# Designing an antibody against a Pseudomonas Arm DNA-binding domain

The target was an Arm DNA-binding domain-containing protein from Pseudomonas, and the sequence used may represent just one domain of it. Its site comprised a loop and an adjoining helical surface. The binder was an antibody Fv, made of heavy-chain and light-chain variable domains.

Target sequence: MIDKMPTGVEMNGKQLRIWFIFNGQRCREPLEGISKVNKAAIAYADNKRRTILTEIKEGRFDYAAHFPKSPRAACSQALAALR

Starting antibody: VH: EVQLVESGGGLIQPGGSLRLSCAASGLTLSSSPMSWVRQAPGKGLEWVSVIFDPNFTNYADSVKGRFTISRDNSKNTLYLQMNSLRAEDTAVYYCARGPGEKSSWGQGTLVTVSS VL: DIQMTQSPSSLSASVGDRVTITCQASQDIGSELNWYQQKPGKAPKLLIYDATKLHTGVPSRFSGSGSGTDFTFTISSLQPEDIATYYCQQTDSLPYTFGQGTRLEIK

Predicted complex (target, then binder):
């Protein structure tokens, strides 16, 4: 039973996605490979978001590693390369 | 065409270790959750483990702490590392996409744990 | 963990009969229930997902119904090729769990 979404886990239409703050911006990313929203998918989304937040705090978050098909991943890599 | 092919099964003594492999073609393993399911001879299906990504895995209580699911995206291959094997781990082991509407199963590989 | 209880454990029916198998979940799983067919020596095959939806290529004589905790799988007119063991599986919560199976035979 899905009573409430964890913080930062939301629906975009029928698709589950997460949001988080990175480099001062709110990022929103769909969960790749998740076609059904059930308790298992929500638990996965919550875990993924918490992992990302920990990695951001520790300065080791690799956007493309988590979201290789995201347009924001390409942008994030380009910004890192600019120095 | 999606194809999943398990390998690495065999005969092993209790307490031993085996690593099962599941080679995938026609799908990218990282694009969906992947599971291991086993079936003891003459018995029903038992879900063993699932991997959503390297940081989110889950296991049946019967194998927790002894089995580890993983994948190598460069080889498009799913693994099940089985340690401290017991007689009750004797089964055909299937790799499967999902669960979900795009269900795909391999043919299975037999693991026999016996003295 | 969610326990899935499947009934009956085995049954025997004639070609053309309506066959019904039930599955009960130990807690509410919504519609997160799959039905599989397994023939001897073969991997399981998905027949029905989300409790009621036919998987691609599955004959229309197969159907599923129910939600919450009580689910039913039906073969409207049994065919000889339907000899198999049938399993339900809940897919709502980890760990995923199967029913114990129903072995179906032709009289």
């Amino acid at each position: 039973m899905i009573d409430k979404m964890p913080t930062g886990v939301e629906m975009n239409g029928k698709q589950l996605r997460i949001w988080f703050i990175f480099n001062g911006q709110r990022c929103r990313e769909p969960l790749e490979g998740i076609s059904k929203v059930n308790k298992a998918a929500i638990a996965y989304a919550d875990n993924k978001r918490r992992t990302i937040l920990t990695e951001i705090k520790e300065g080791r978050f690799d956007y493309a590693a988590h979201f290789p098909k995201s347009p924001r991943a390409a942008c994030s890599q380009a910004l890192a390369a600019l120095r | 065409e999606v194809q999943l092919v398990e390998s690495g099964g065999g005969l092993i003594q209790p307490g031993g270790s085996l690593r099962l492999s599941c080679a995938a073609s026609g799908l990218t393993l990282s694009s969906s959750p992947m599971s291991w399911v086993r079936q003891a001879p003459g018995k029903g299906l038992e879900w063993v483990s699932v991997i959503f990504d390297p940081n989110f895995t889950n296991y049946a209580d019967s194998v927790k702490g002894r089995f580890t699911i993983s994948r190598d995206n460069s080889k498009n291959t799913l693994y099940l590392q089985m340690n401290s094997l017991r007689a009750e781990d004797t089964a055909v082991y299937y790799c499967a996409r999902g669960p979900g509407e795009k269900s795909s199963w391999g043919q299975g590989t037999l693991v026999t744990v016996s003295s | 963990d969610i326990q899935m209880t499947q009934s009956p454990s085995s049954l025997s029916a004639s070609v053309g009969d309506r066959v019904t198998i039930t599955c009960q979940a130990s807690q509410d799983i919504g519609s997160e229930l799959n039905w599989y067919q397994q023939k001897p020596g073969k991997a399981p095959k998905l027949l029905i997902y989300d409790a009621t939806k036919l998987h691609t290529g599955v004959p229309s004589r197969f159907s599923g119904s129910g939600s919450g905790t009580d689910f039913t799988f039906t073969i409207s007119s049994l065919q000889p090729e339907d000899i198999a063991t049938y399993y339900c599986q809940q897919t709502d919560s980890l760990p995923y769990t199967f029913g114990q199976g129903t072995r179906l035979e032709i009289k």

Residues are numbered sequentially along each chain, not by an antibody convention. Every structure and effect described here was calculated by computer rather than measured.

At the start, heavy-chain CDR-H2 met the target's helical surface: Phe52 lay against target Ile34 and Tyr44, Phe56 covered target Ala43, Tyr44 and Asn47, and Asp53 hydrogen-bonded to target Tyr44 and paired with target Lys48. The light chain engaged target Lys36, Asn38, Lys39 and Ala40. Each candidate was built on and compared with the baseline, the best design up to that point.

## Candidate 1

All told, the heavy-chain Ser32Asn/Pro33Ala variant was predicted to bind more weakly than the baseline. In CDR-H1, Asn32 grazed target Gly33 as serine had, while Ala33 gained a backbone hydrogen bond to it, something proline cannot donate. Light-chain Tyr96 also gained a hydrogen bond to target Asn38, but light-chain Glu32 lost its own, and contact loosened at target Ala43 and Lys36. Removing the rigid proline may have shifted the fit.

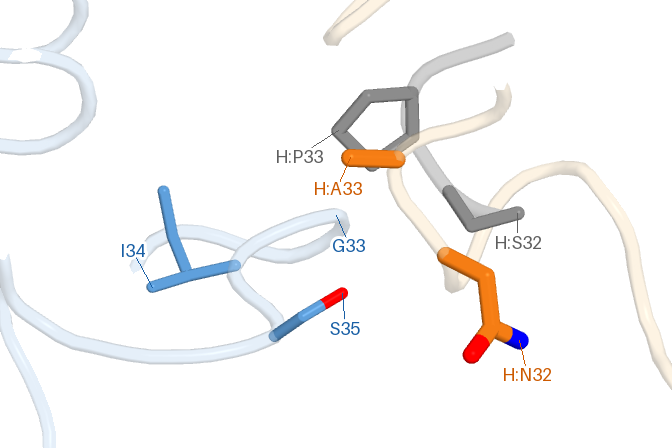
Heavy-chain Ser32Asn/Pro33Ala near target Gly33 and Ile34, with old side chains gray, new ones orange and target residues blue. Only one of the repeated predictions is pictured each time, with dashes for its possible hydrogen bonds; the text goes by what most predictions agree on, which may be fewer bonds.

## Candidate 2

Heavy-chain Phe52Val with light-chain Thr91Arg was likely to bind far less avidly. No reliable complex emerged, so only the old contacts can guide interpretation. Valine probably could not span target Ile34 and Tyr44 as the ring had, and arginine brought positive charge into CDR-L3 near target Lys36.

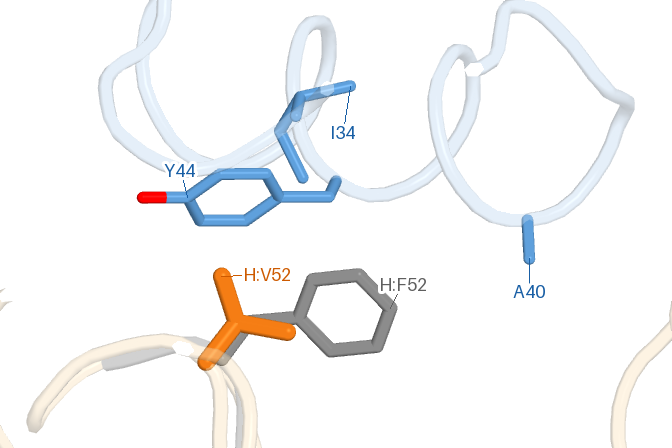
Heavy-chain Phe52Val, laid onto the baseline pose, with target Ile34, Ala40 and Tyr44.

## Candidate 3

The predicted effect of light-chain Thr91Asp/Tyr96Phe on affinity was beneficial. Asp91 kept the backbone hydrogen bond to target Asn38 and added a salt bridge to target Lys36, while Phe96 rested on target Ala40 as tyrosine had. Light-chain Glu32 lost its hydrogen bond to target Asn38, and light-chain Asp50 sat less snugly against target Lys36. The new charge pair plausibly outweighed these losses, although neither swap was tested alone. This candidate became the baseline.

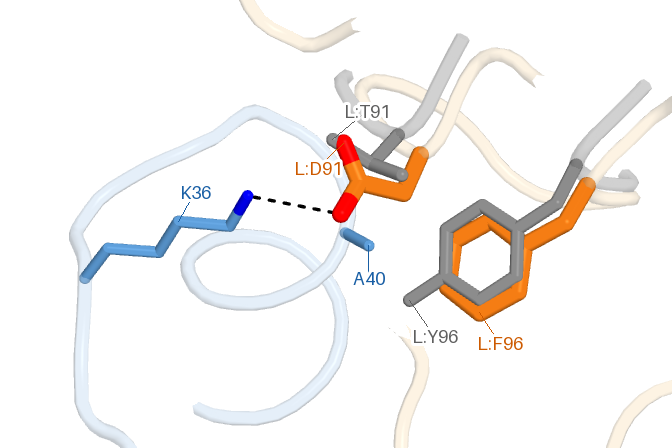
Light-chain Thr91Asp/Tyr96Phe beside target Lys36 and Ala40.

## Candidate 4

Heavy-chain Phe52Tyr/Asn55Arg with light-chain Asp50Gln/Asp91Lys was classed as strongly affinity-reducing in the prediction. Its placement on the target was uncertain. Both light-chain aspartates had formed salt bridges with target Lys36, so neutralizing one and reversing the other probably hurt. The heavy-chain swaps, beside target Tyr44 and Thr51, could not be judged separately.

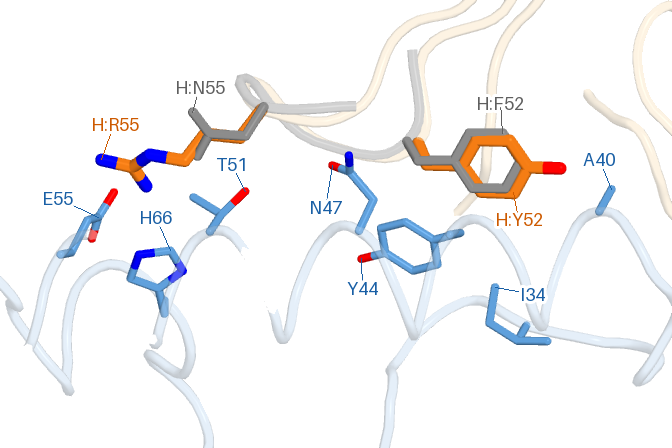
Heavy-chain Phe52Tyr/Asn55Arg with target Ile34, Tyr44, Asn47 and Thr51.

## Candidate 5

Heavy-chain Asn58Val with light-chain Glu32Phe/Ser93Asp/Phe96Tyr helped predicted binding. In CDR-L1, Phe32 gave up glutamate's salt bridge but still lay against target Lys36 and Asn38. Asp93 settled against target Lys39, which serine had only brushed. The restored Tyr96 stayed on target Ala40, and heavy-chain position 58 made no lasting contact before or after.

With light-chain Asp50 and Asp91 already balancing the charge of target Lys36, a ring against its hydrocarbon stem may have been more useful than another acid. No single swap could be credited, and all were carried into the new baseline.

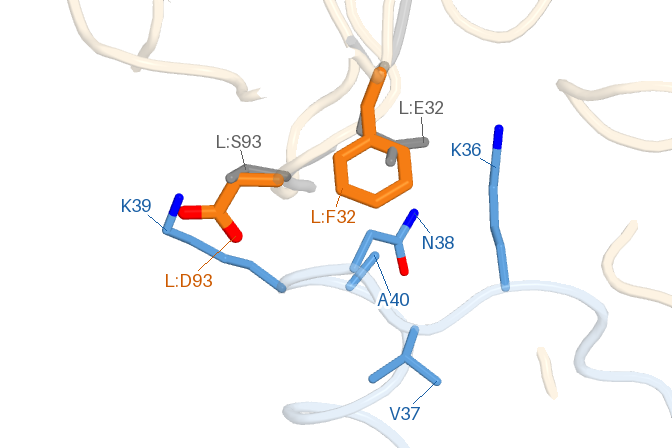
Light-chain Glu32Phe/Ser93Asp beside target Lys36, Asn38 and Lys39.

## Candidate 6

Overall, heavy-chain Phe52Val/Phe56Ile with light-chain Asp93Tyr/Leu94Ile was expected to bind much more weakly. No dependable pose was found. Smaller, branched side chains replaced both rings flanking target Tyr44, probably leaving it poorly covered. The light-chain swaps also removed an acid beside target Lys39 and reshaped the contact with target Ala40.

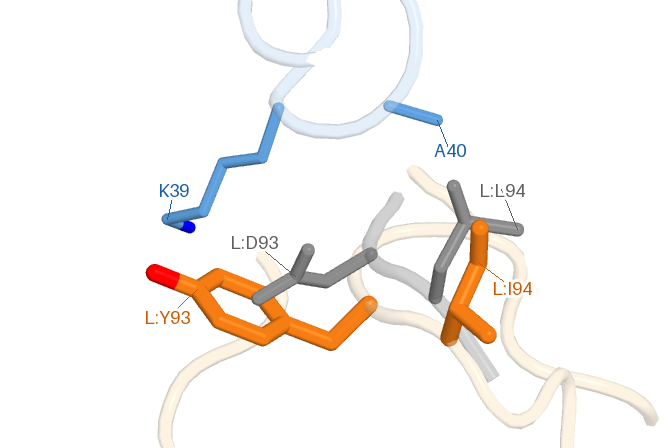
Light-chain Asp93Tyr/Leu94Ile, laid onto the baseline pose, with target Lys39 and Ala40.

## Candidate 7

The light-chain Phe32Tyr/Asp50Ser/Asp92Gly/Asp93Asn variant was likely to bind far less avidly than the baseline. Its binding position could not be established. Asp50 had paired with target Lys36, and Asp92 had held target Lys39 and Ala40 through backbone hydrogen bonds while also forming a salt bridge with the lysine. Stripping acids from this positive patch seemed a likelier cause than the hydroxyl added at position 32.

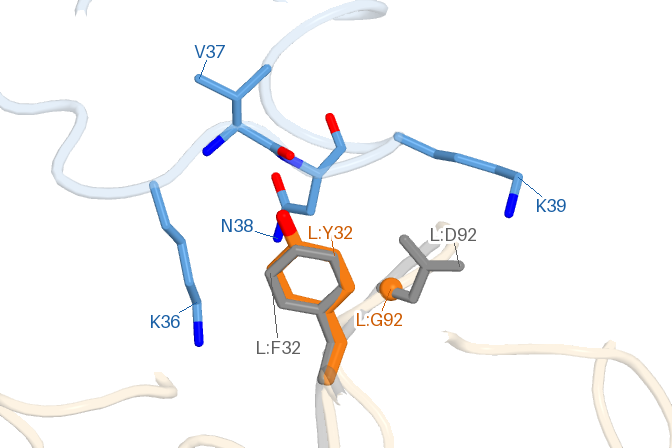
Light-chain Phe32Tyr/Asp92Gly, laid onto the baseline pose, with target Lys36, Asn38 and Lys39.

## Candidate 8

For light-chain Phe32Glu/Asp91Ser/Asp93Ser/Leu94Ile, the computed effect on affinity was highly detrimental. Glu32 recovered its salt bridge to target Lys36 and hydrogen bond to target Asn38. However, Ser91 kept only the backbone bond to target Asn38, and Ser93 merely skimmed target Lys39 and Ala40. Ile94 still met target Ala40. An acid at position 32 apparently could not make up for losing the ring and the CDR-L3 acids together.

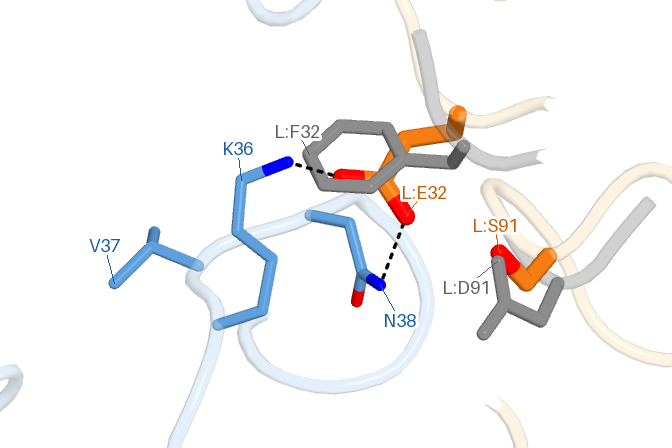
Light-chain Phe32Glu/Asp91Ser beside target Lys36 and Asn38.

## Candidate 9

The prediction placed heavy-chain Phe52Ser/Asn55Ser/Phe56Asn with light-chain Tyr96Ile in the sharply affinity-reducing class. The modelled complex was too uncertain to interpret. Small polar residues probably could not replace the rings around target Tyr44. The swaps also altered heavy-chain Asn55, which had come to rest against target Thr51, and removed the light-chain ring over target Ala40.

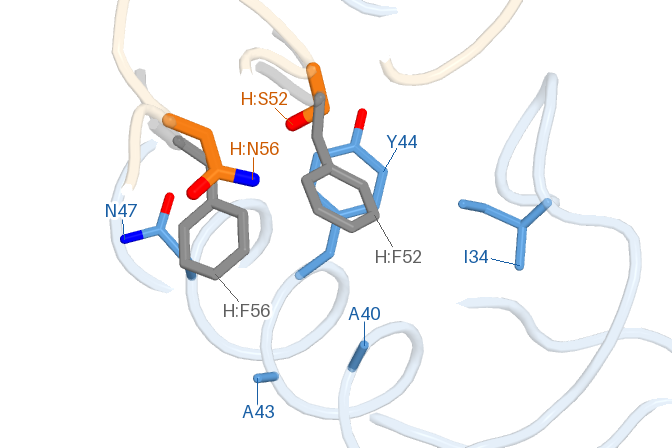
Heavy-chain Phe52Ser/Phe56Asn, laid onto the baseline pose, with target Ile34, Ala43, Tyr44 and Asn47.

## Candidate 10

Light-chain Phe32Ser/Asp91Thr/Asp93Ser/Leu94Tyr hurt predicted binding badly. New hydrogen bonds ran from light-chain Ser32 to target Asn38, Ser31 to target Lys36, and Tyr94 to the backbone of target Ala40. Yet target Lys36 lost the ring and its salt bridges to light-chain positions 50 and 91. Contact also thinned at target Lys39, Ala43 and Tyr44. Hydrogen bonds seemed a poor exchange for charge pairing and close packing.

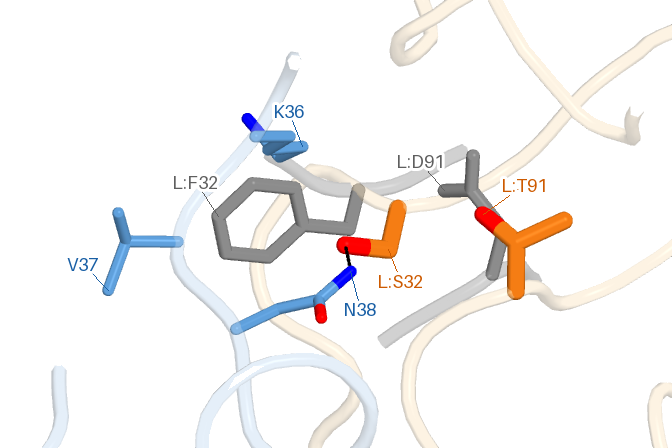
Light-chain Phe32Ser/Asp91Thr beside target Lys36 and Asn38.

## Candidate 11

On balance, the light-chain Gly30Ser/Ser31Glu/Lys53Ser/His55Arg variant was predicted to bind no differently. None of these CDR-L1 and CDR-L2 positions held a stable contact with the target before or after, which probably explained why even changes of charge were tolerated. The baseline was retained.

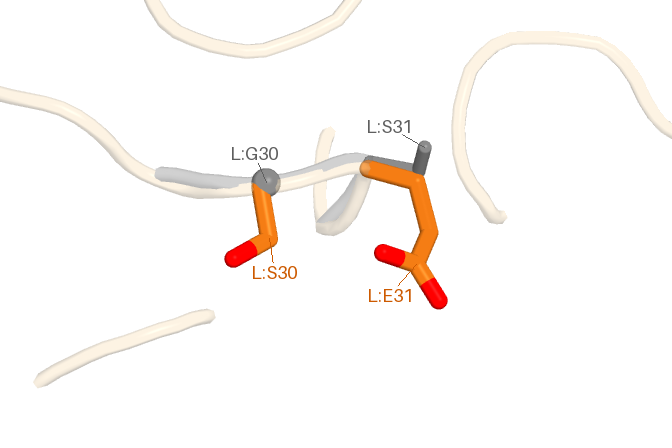
Light-chain Gly30Ser/Ser31Glu, with no target residue close enough to be drawn.

## Candidate 12

Heavy-chain Ser32Gly/Phe52Leu/Asn55Phe with light-chain Leu94Gln was likely to bind much less avidly. Leu52 still reached target Tyr44 but lost target Ile34, and Phe55 left target Thr51 for Ala65 and His66. Gly32 remained at the fringe, by target Gly33. In the light chain, Gln94 set a polar group against the methyl of target Ala40, and Asp28 gained a backbone hydrogen bond to target Lys39. The new peripheral contacts apparently did not offset a poorer fit at the center.

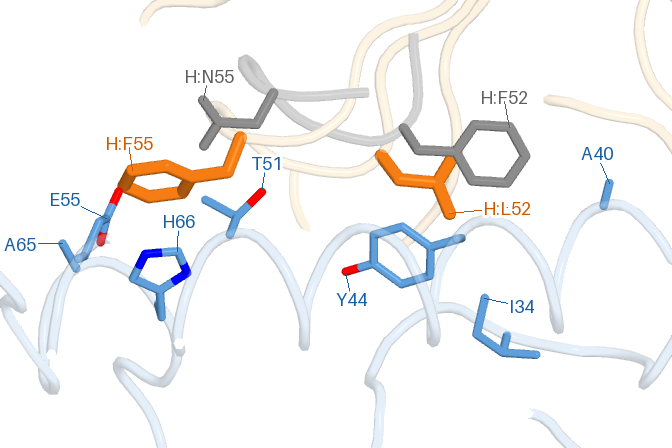
Heavy-chain Phe52Leu/Asn55Phe with target Ile34, Tyr44, Thr51, Ala65 and His66.

## Candidate 13

Heavy-chain Ser32Asn with light-chain Ser31Glu was expected to have essentially no effect on affinity. Asn32 lost serine's faint touch on target Gly33, and Glu31 remained out of contact. Neighboring heavy-chain Ser31 now touched and hydrogen-bonded to target Glu32, without evident benefit, so the baseline stood. This tolerance of Asn32 hinted that Pro33Ala had caused the loss in candidate 1, though the baseline had since changed.

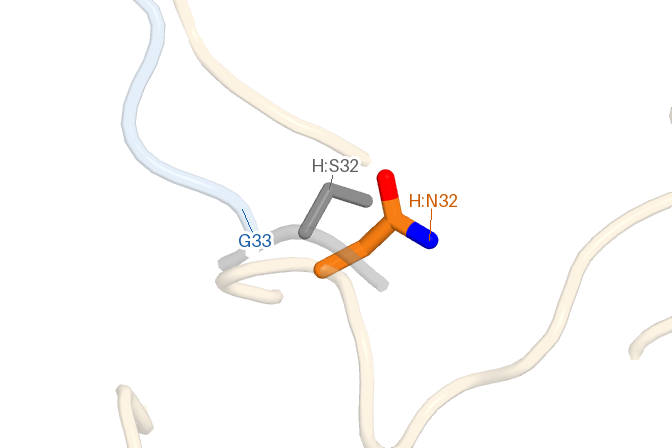
Heavy-chain Ser32Asn near target Gly33.

## Candidate 14

Light-chain Phe32Met/Asp91Val/Asp92Asn/Tyr96Glu fell among the predicted affinity-reducing variants, by a wide margin. Met32 preserved the ring's contacts and Val91 leaned on target Lys36, but the salt bridges from positions 91 and 92 vanished. Asn92 retained only a backbone link to target Lys39, and Glu96 lost target Ala40. Heavy-chain Pro33 gained target Ile34 and Phe52 gained target Ala40 and Ala41, while Asn55 left target Thr51. The antibody seemed to have shifted as its CDR-L3 grip loosened.

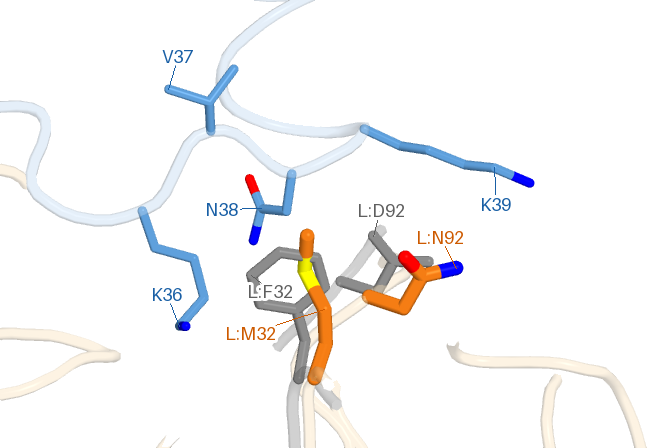
Light-chain Phe32Met/Asp92Asn beside target Lys36, Asn38 and Lys39.

## Candidate 15

In the modelling, light-chain Phe32Trp/Asp91Ser/Asp92Asn/Tyr96Pro greatly hurt binding. No trustworthy arrangement of the complex resulted. Acids that had paired with target Lys36 and Lys39 were again removed, and proline may have distorted CDR-L3 beside target Ala40. Whether tryptophan suited position 32 remained unknown.

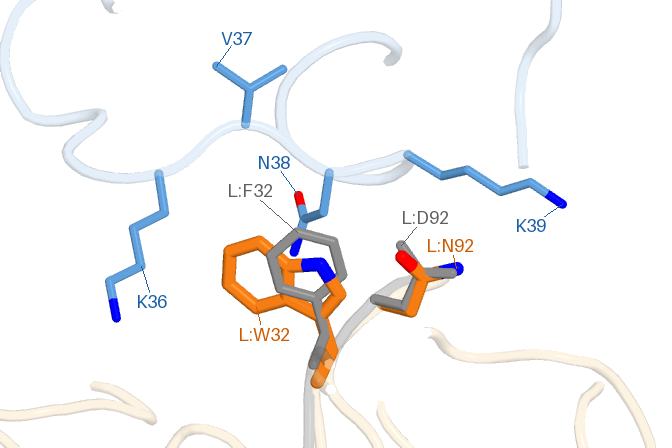
Light-chain Phe32Trp/Asp92Asn, laid onto the baseline pose, with target Lys36, Asn38 and Lys39.

## Candidate 16

Taken together, heavy-chain Ser32Asn and light-chain Lys53Ser left predicted binding about the same. As in candidate 13, Asn32 drew away from target Gly33 and heavy-chain Ser31 hydrogen-bonded to target Glu32. Such an edge bond may gain little over bonding to water. Light-chain position 53 stayed clear of the target, and neither swap was kept.

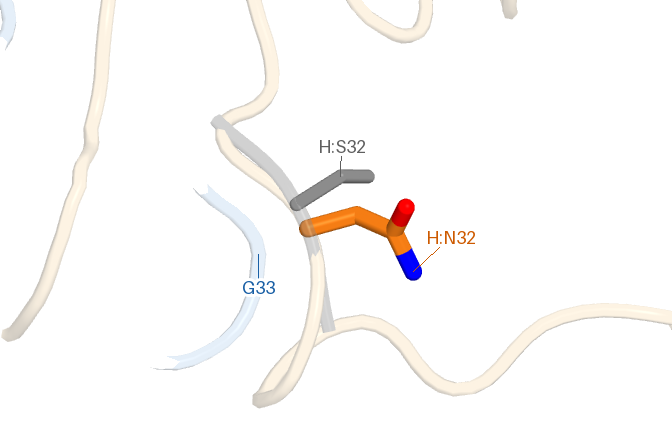
Heavy-chain Ser32Asn beside target Gly33.

## Candidate 17

Heavy-chain Ser103Asp with light-chain Lys53Ser was likely to bind about as well as the baseline, which stayed in place. Neither position, in CDR-H3 and CDR-L2 respectively, engaged the target with either side chain. Making the antibody more negative seemed not to help without a target lysine within reach.

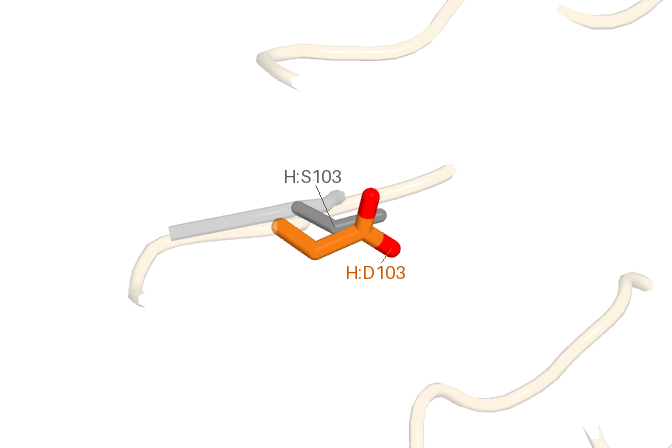
Heavy-chain Ser103Asp, with no target residue near enough to be shown.

## Candidate 18

The expected effect of light-chain Phe32Leu/Asp92Ser on affinity was detrimental. Leu32 still lay against target Lys36 and Asn38, but Ser92 kept only a backbone hydrogen bond to target Lys39, losing the salt bridge and the bond to target Ala40. Light-chain Tyr96 left target Ala40 and heavy-chain Asn55 left target Thr51, while heavy-chain Pro33 and Phe52 and light-chain Asp91 gained packing. The resemblance to candidate 14 suggested that light-chain Asp92 helped hold the pose.

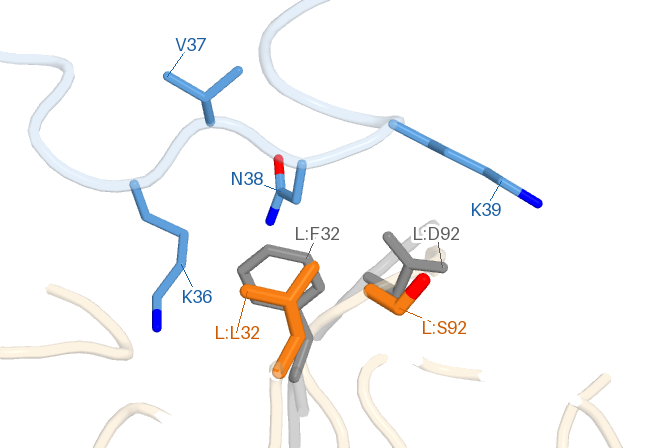
Light-chain Phe32Leu/Asp92Ser beside target Lys36, Asn38 and Lys39.

## The resulting design

Candidate 5 was the best overall, with a confidently modelled interface and far better predicted binding than the starting antibody. It carried heavy-chain Asn58Val and light-chain Glu32Phe/Thr91Asp/Ser93Asp, with light-chain position 96 back at tyrosine.

Final antibody: VH: EVQLVESGGGLIQPGGSLRLSCAASGLTLSSSPMSWVRQAPGKGLEWVSVIFDPNFTVYADSVKGRFTISRDNSKNTLYLQMNSLRAEDTAVYYCARGPGEKSSWGQGTLVTVSS VL: DIQMTQSPSSLSASVGDRVTITCQASQDIGSFLNWYQQKPGKAPKLLIYDATKLHTGVPSRFSGSGSGTDFTFTISSLQPEDIATYYCQQDDDLPYTFGQGTRLEIK

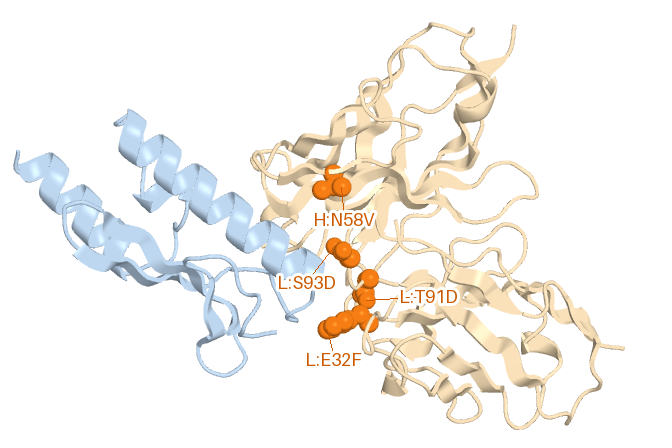
The whole final complex, with the target pale blue, the binder pale orange and side chains that differ from the start as orange spheres.

## What this target wants from a binder

The predictions favored acids placed directly against the target's lysines: light-chain Asp50 and Asp91 at Lys36, light-chain Asp92 and Asp93 at Lys39, and heavy-chain Asp53 at Lys48. Backbone hydrogen bonds from light-chain positions 91 and 92 secured the target's Asn38 to Ala40 stretch.

They also favored aromatic and nonpolar cover. Heavy-chain Phe52 and Phe56 flanked target Tyr44, light-chain Phe32 lay on target Lys36 and Asn38, and light-chain Leu94 and an aromatic residue at 96 covered target Ala40. Because swaps came in groups, these preferences were inferred from patterns across candidates.

The changes to avoid, on these predictions, were shrinking the CDR-H2 rings, neutralizing or reversing the CDR-L3 acids, and trading packing and salt bridges for scattered hydrogen bonds. Swaps away from the contact surface, even added acids, offered no expected gain.